The target is an archaeal DUF3303 domain-containing protein.

Target sequence: MSESYKFFYSFNVLVENEKRFVEYMNNYGNPIMSKYCKNWRLFKQNNILAGDSIPEYIGYFDIENVEIFLNSKPPAEMQETIEQAALVSSDVKEWLGKEIASNI

Starting minibinder: MSEERDFFREILKTRLEIFEDAHDRYVKKLKELLRKKASSDDDDDDDIDKEIAEILKKIARFQQRIDNYREALREFEREEEEQ

The predicted pose of the binder on its target:
């Protein structure tokens, strides 16, 4: 049941924080997400082709068999990443999604 | 009660606890800075004030996330009562 779900998240980054955010992700965030999160991707959204506004950033990763994800005391480096992301981001949304179709 | 709803509830509880722990740690840091400020009379007070302001921002951000997760959990319980 849980093995087919992805954790999705979206957020905006305040303009004054964007440089700090990029540097943090390159130096700390990306390695930590790669270590603990399977099939993790983070996209910077731009160029809205149609429809309403969308968040600046959207990320997701698999949550199959993720004891860490259900652990209220994650590893210290993961906790720090969660806290730093919360400080520089706004309009945070989180949801679970189930893949129902794929060409891969 | 389905295993899927139990899973979602546990995710919400876990997220809430993570931010509650962060919030409590930063409240503790705030208290330490306030004590330090009370014992300081020089120009270093400007640096302490900047640190206090930054910590207050962190606490407010964590409180907002905590409030959102608590509301989500209350809604989860409300839906269960309707079952």
């Amino acid at each position: 049941m849980s093995e087919s779900y992805k954790f999705f998240y979206s957020f905006n980054v305040l303009v004054e924080n964007e440089k700090r955010f990029v540097e943090y992700m390159n130096n700390y965030g990306n390695p930590i997400m790669s270590k603990y999160c399977k099939n993790w991707r983070l996209f910077k959204q731009n160029n809205i082709l149609a429809g309403d506004s969308i968040p600046e950033y959207i990320g997701y990763f698999d949550i199959e068999n993720v004891e860490i994800f259900l652990n209220s005391k994650p590893p210290a480096e993961m906790q720090e990443t969660i806290e730093q992301a919360a400080l520089v981001s706004s309009d945070v949304k989180e949801w679970l999604g189930k893949e129902i179709a794929s060409n891969i | 009660m389905s295993e899927e709803r139990d899973f979602f509830r546990e995710i919400l509880k876990t997220r809430l606890e993570i931010f509650e722990d962060a919030h409590d740690r930063y409240v503790k840091k705030l208290k330490e800075l306030l004590r330090k400020k009370a014992s300081s009379d020089d120009d270093d007070d400007d640096d302490i004030d900047k640190e206090i302001a930054e910590i207050l921002k962190k606490i407010a951000r964590f409180q907002q996330r905590i409030d959102n997760y608590r509301e989500a959990l209350r809604e989860f319980e409300r839906e269960e009562e309707e079952q």

All structures and binding outcomes here are computed predictions, not measurements.

The first step substitutes E4D and R25G in the binder, and predicted affinity decreases. Binder Glu4 originally rests against target Met1 and Tyr5, hydrogen bonding to the latter, while Arg25 forms a salt bridge with target Glu83. Aspartate has less reach, and glycine gives up the charge and destabilizes helices. Either could matter, but the variant cannot be placed reliably on the target.

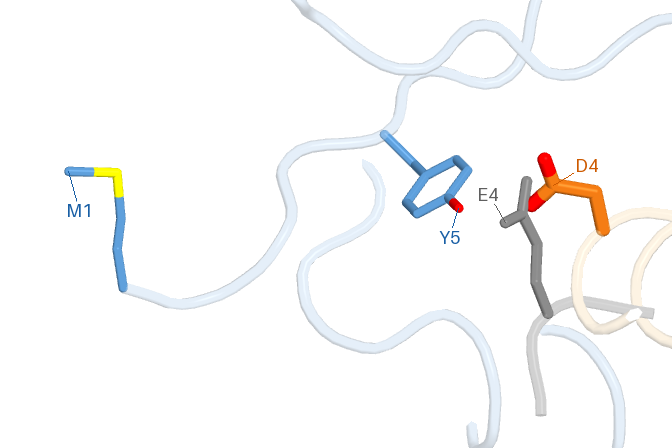
E4D beside target Met1 and Tyr5, with the old side chain gray, the new one orange and target residues blue. In every panel, a dashed line is a polar contact in that particular model; some don't hold up in repeat predictions, and the text doesn't count them.

E3H with F19A scores far below the starting design. Binder Glu3 only grazes target Met1, whereas Phe19 lies against target Ile82. Losing that hydrophobic ring is the likelier cause, though no dependable binding position emerges to confirm it.

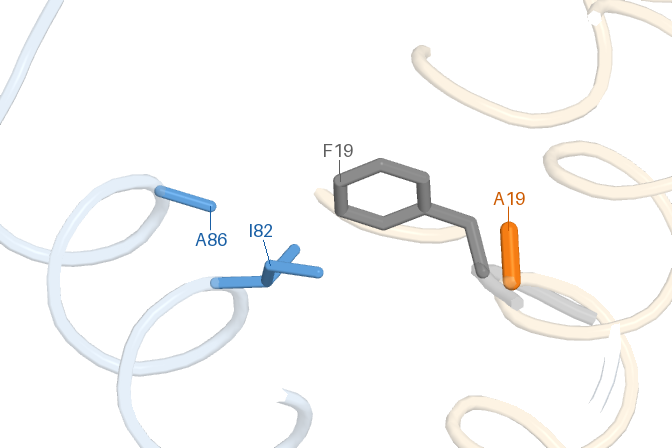
F19A, overlaid on the earlier pose, with target Ile82 and Ala86.

Next come T14I, E17L and F62N, and predicted affinity falls. Binder Thr14 hydrogen bonds to the backbone of target Leu70, Glu17 bonds to target Ser72, and Phe62 leans on target Glu83. The new aliphatic side chains cannot make those bonds, and asparagine offers little packing surface. The resulting arrangement is uncertain.

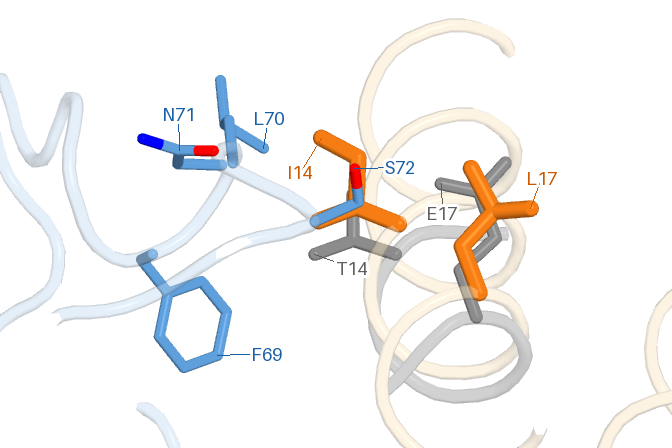
T14I and E17L, overlaid on the earlier pose, near target Leu70, Asn71 and Ser72.

Pairing E4P with R25I brings a large decrease in predicted affinity. Neither replacement can supply the original polar link, to target Tyr5 or Glu83 respectively, and proline may also disturb the start of the binder's first helix. No trustworthy complex is predicted.

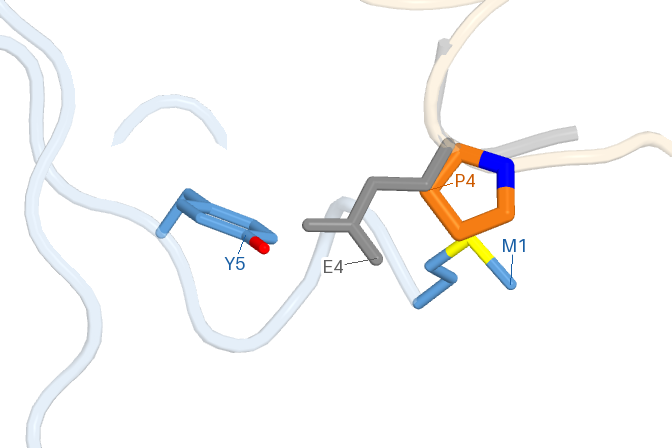
E4P, overlaid on the earlier pose, with target Met1 and Tyr5.

The variant carrying E3M and R25Y scores below the start, again without a well-defined binding position. Binder Glu3 has little contact to lose, so suspicion falls on Arg25, since tyrosine cannot replace its charge opposite target Glu83.

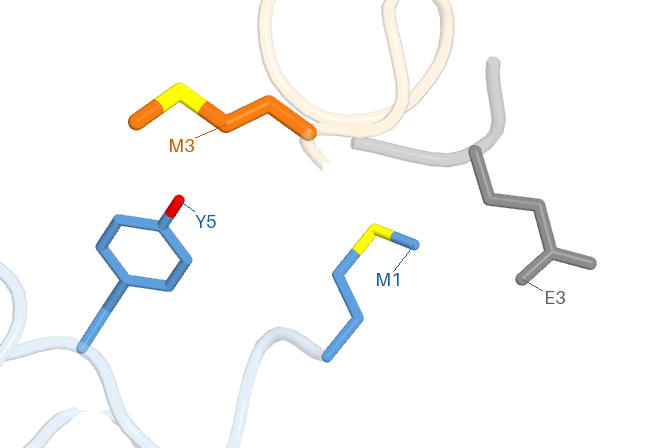
E3M, overlaid on the earlier pose, with target Met1 and Tyr5.

With Y26H and R61N, predicted affinity increases, and this variant becomes the working design. On the first helix, His26 packs against target Glu83, where tyrosine made a hydrogen bond. On the second, Asn61 keeps arginine's bond to the backbone of target Ser89 and adds contact with Ala86. Binder Glu54 also gains a salt bridge to target Arg20 and contact with Leu87. The shorter side chains may let the second helix settle closer.

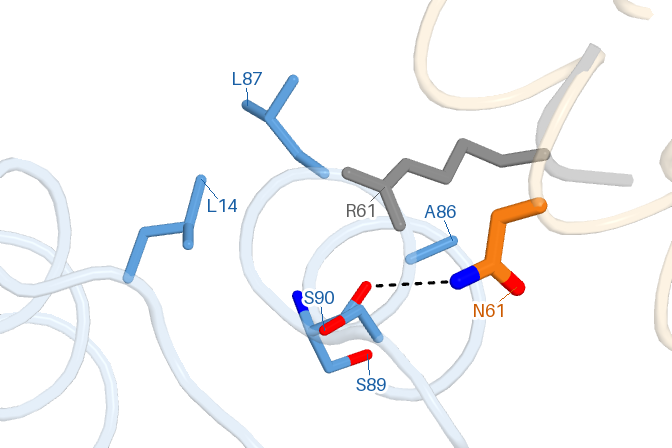
R61N among target Ala86, Leu87 and Ser89.

T14D plus E54L scores far below the working design and leaves the binder's placement unresolved. Aspartate puts a charge where Thr14 nestles against target Leu70, Asn71 and Ser72, which may be costly to bury. Leucine removes any polar partner at position 54 for target Arg20.

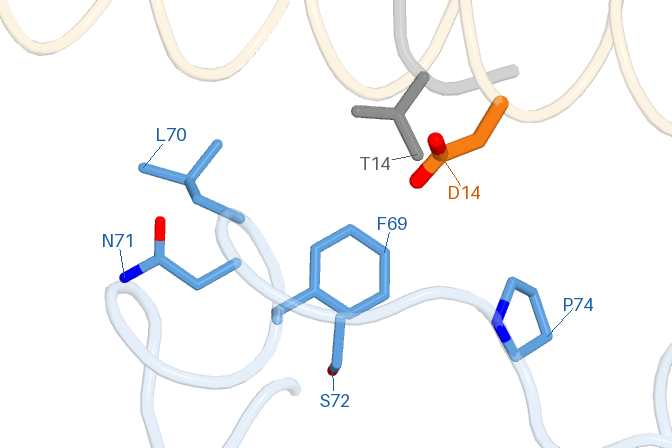
T14D near target Leu70, Asn71 and Ser72.

At the same positions, T14N and E54Q leave predicted affinity about level, and the working design stays. Asn14 hydrogen bonds to the backbone of target Phe69 and Leu70. Gln54 loses the salt bridge to target Arg20 but still touches Leu87. Neutral polar groups seem tolerated here, although a gain and a loss could be cancelling.

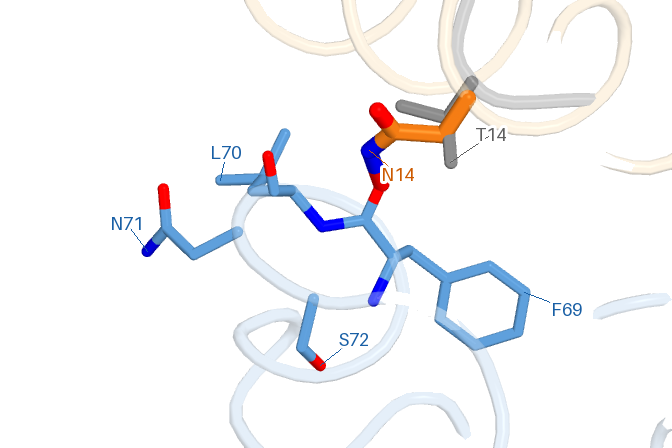
T14N with target Phe69, Leu70 and Asn71.

Predicted affinity drops sharply when R25E, E54D and F62D are combined, and the modelled complex is unreliable. Binder Glu25 and Asp62 replace residues that contact target Glu83, so repulsion between like charges is plausible. Asp54 also has less reach toward target Arg20.

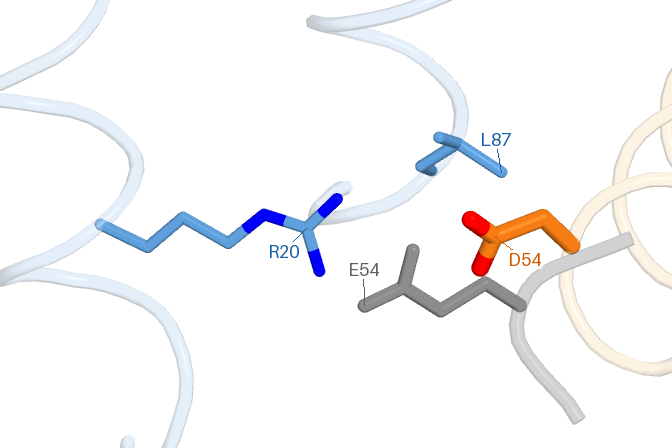
E54D with target Arg20 and Leu87.

The following step, E10N, I11Y and E54Q, scores above the working design, and all three substitutions carry forward. Binder Ile11 contacted target Leu70 and Leu96. Tyr11 instead lies against target Phe7, Phe69, Leu70 and Glu94, hydrogen bonds to Glu94, and makes a backbone-to-backbone bond with Leu70. A ring tipped with a hydroxyl suits this hydrophobic patch with an acidic rim. Asn10 bonds to target Asn71, where glutamate only brushed Leu70, while Gln54 has no persistent contact. The whole binder shifts, and its Glu4 and Phe8 leave target Tyr5, so no single substitution can take the credit.

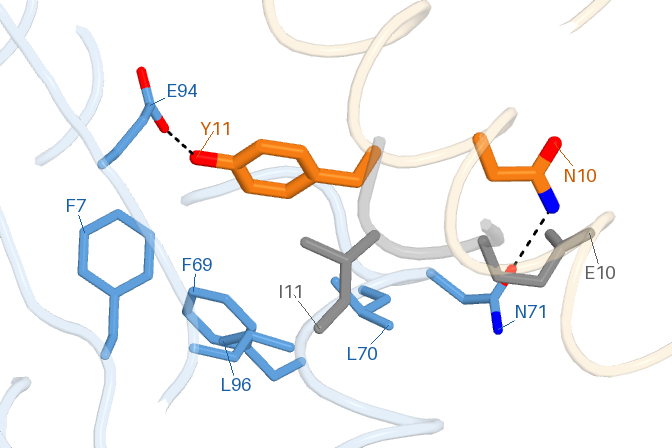
I11Y and E10N with target Phe7, Phe69, Leu70, Asn71 and Glu94.

F7A and K58A raise predicted affinity again and join the working design. Binder Phe7 touched target Glu67, Leu70 and Asn71, and alanine retains only Leu70. Ala58 scarcely reaches target Leu87, against which lysine rested. These reduced contacts do not explain the gain, though alanine favors helices and may ease crowding.

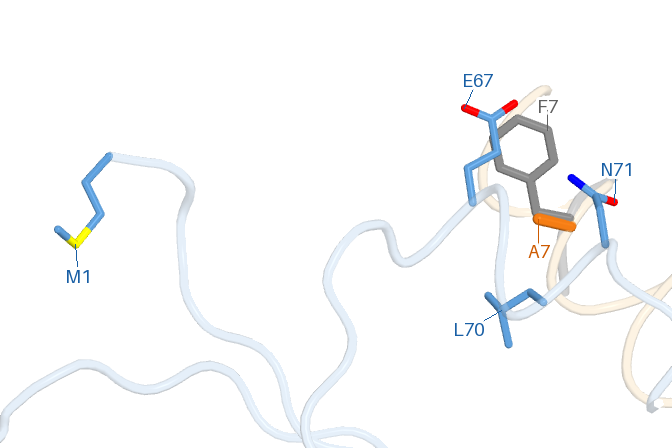
F7A with target Glu67, Leu70 and Asn71.

Introducing D6A, A22H and F62A lowers predicted affinity. Binder position 6 remains marginal beside target Asn71, and His22 adds target Ile82 to alanine's contact with Glu83. Ala62, however, loses phenylalanine's packing against target Glu83, Ala86 and Leu87. That lost surface is a plausible cause.

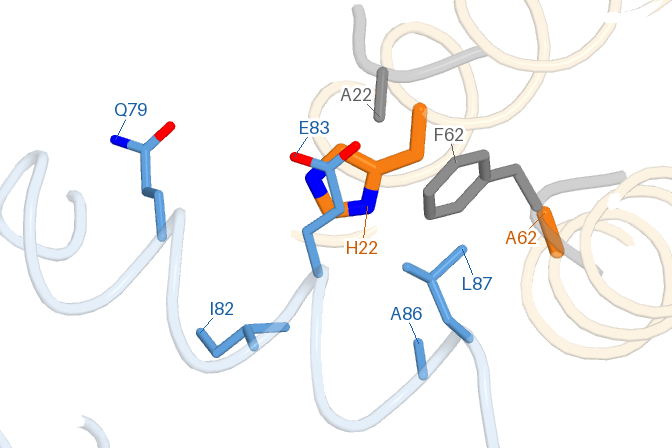
A22H and F62A near target Ile82, Glu83, Ala86 and Leu87.

Y11H together with N61G scores below the working design. His11 preserves the hydrogen bonds to target Leu70 and Glu94 but no longer covers target Phe7 and Phe69. Gly61 gives up asparagine's bonds to the backbone of target Ala86 and Leu87, and binder Arg65 loses its salt bridge to target Glu94. Both helices may therefore hold less firmly.

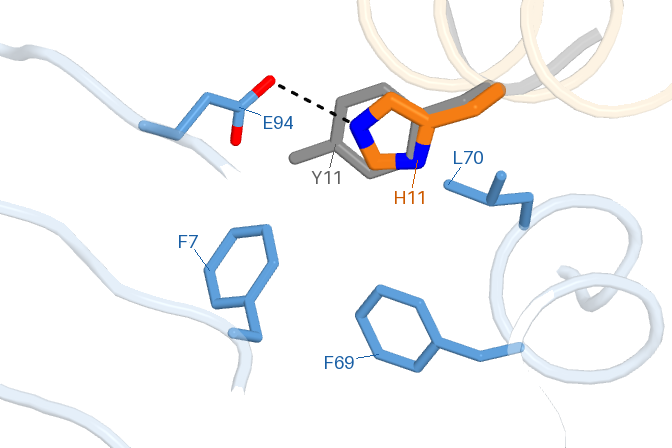
Y11H with target Phe7, Phe69, Leu70 and Glu94.

Predicted affinity also decreases with E3H, Y11M and I18H. Met11 keeps the packing against target Phe7, Phe69 and Leu70 but loses the hydrogen bonds to Leu70 and Glu94. His18 trades contact with target Pro74 for a bond to Glu83, and His3 removes a like-charge approach to target Glu67. Taken with the previous step, this suggests that position 11 benefits from packing and hydrogen bonding together, although other substitutions accompany both tests.

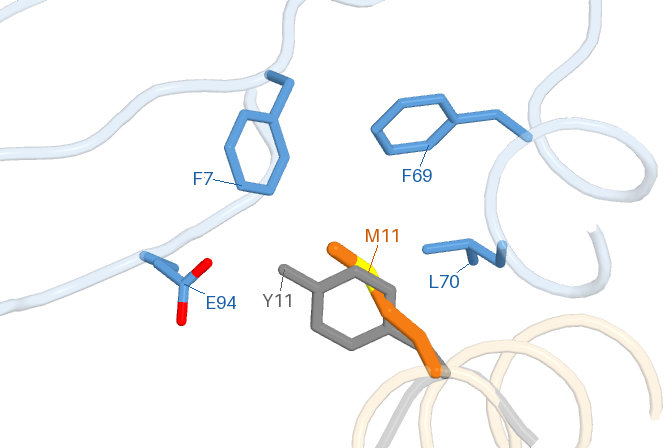
Y11M with target Phe7, Phe69, Leu70 and Glu94.

The pair E4L and F62L scores above the working design and is adopted. Binder Glu4 by now has no stable partner, and leucine lightly touches target Val66 and Leu70. Leu62 keeps only Leu87 of phenylalanine's target contacts, but binder His26 and Ala58 now meet Leu87 too. A compact hydrophobic residue may let these neighbors close around it.

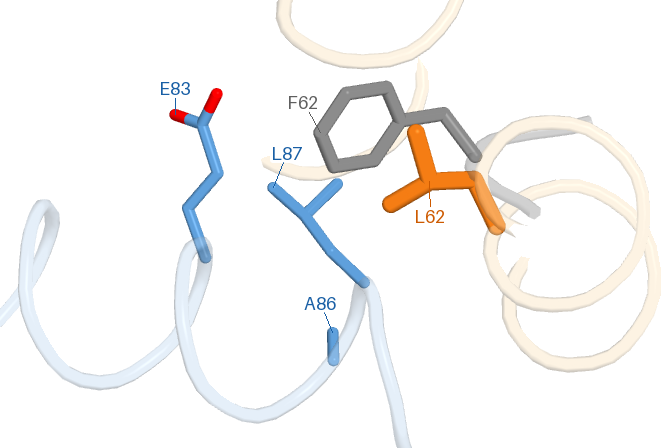
F62L with target Glu83, Ala86 and Leu87.

D6L, R15H and K57D yield an increase in predicted affinity and are kept. Leu6, like aspartate, hardly reaches target Asn71. His15 exchanges arginine's salt bridge to target Glu94 for packing against Pro74, while Asp57 exchanges lysine's salt bridge to target Glu16 for a hydrogen bond to Asn17. Shorter side chains may fit these sites better, but the contacts do not clearly explain the gain.

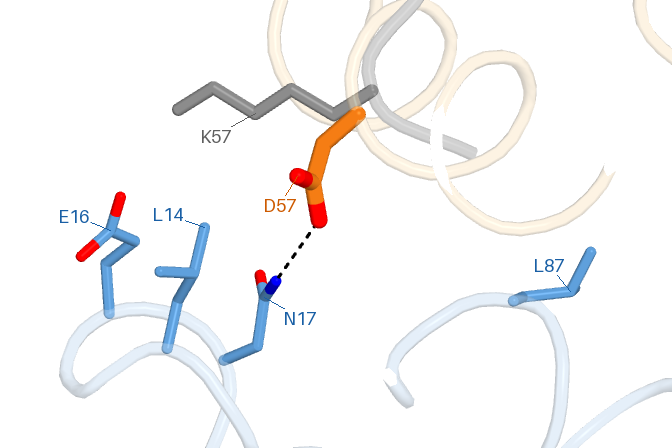
K57D near target Glu16 and Asn17.

This working design is the best overall, scoring far above the start with a confidently predicted interface.

Final sequence: MSELRLAFRNYLKTHLEIFEDAHDRHVKKLKELLRKKASSDDDDDDDIDKEIAQILDAIANLQQRIDNYREALREFEREEEEQ

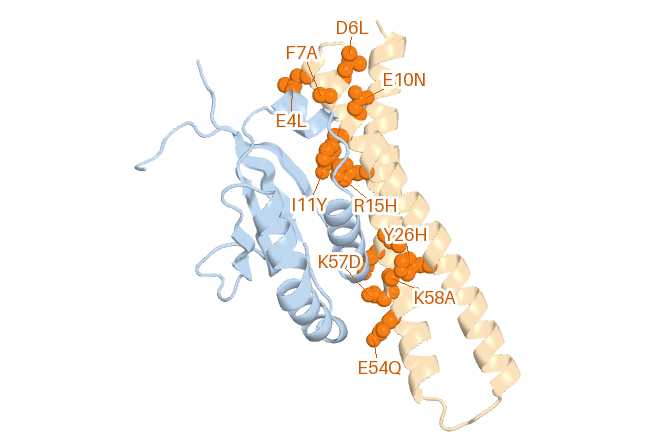
The final complex, with the target pale blue, the binder pale orange and side chains that differ from the start as orange spheres.

The predictions favor a binder that covers two hydrophobic areas and hydrogen bonds around their edges, though the grouped substitutions leave individual contributions uncertain. At target Phe7, Phe69 and Leu70, they favor tyrosine at binder position 11, flanked by small Ala7, hydrophobic Phe8 and an Asn10 that bonds to target Asn71. Position 14 accepts a small neutral polar residue. At target Ile82, Ala86 and Leu87, they favor Phe19, His26, small Ala58 and a medium-sized hydrophobic residue at 62.

Around these areas, binder Arg25 pairs with target Glu83, and Arg65 and Tyr69 join Tyr11 at target Glu94. Binder Gln54 and Asp57 bond to target Arg20 and Asn17, while Asn61 and Gln64 bond to the target backbone at Leu87 and Asp91.

The predictions argue against acidic residues facing target Glu83, aspartate at binder position 14, proline or glycine in the helices, replacing Arg25 or Tyr11, and stripping the hydrophobic bulk from positions 19 and 62.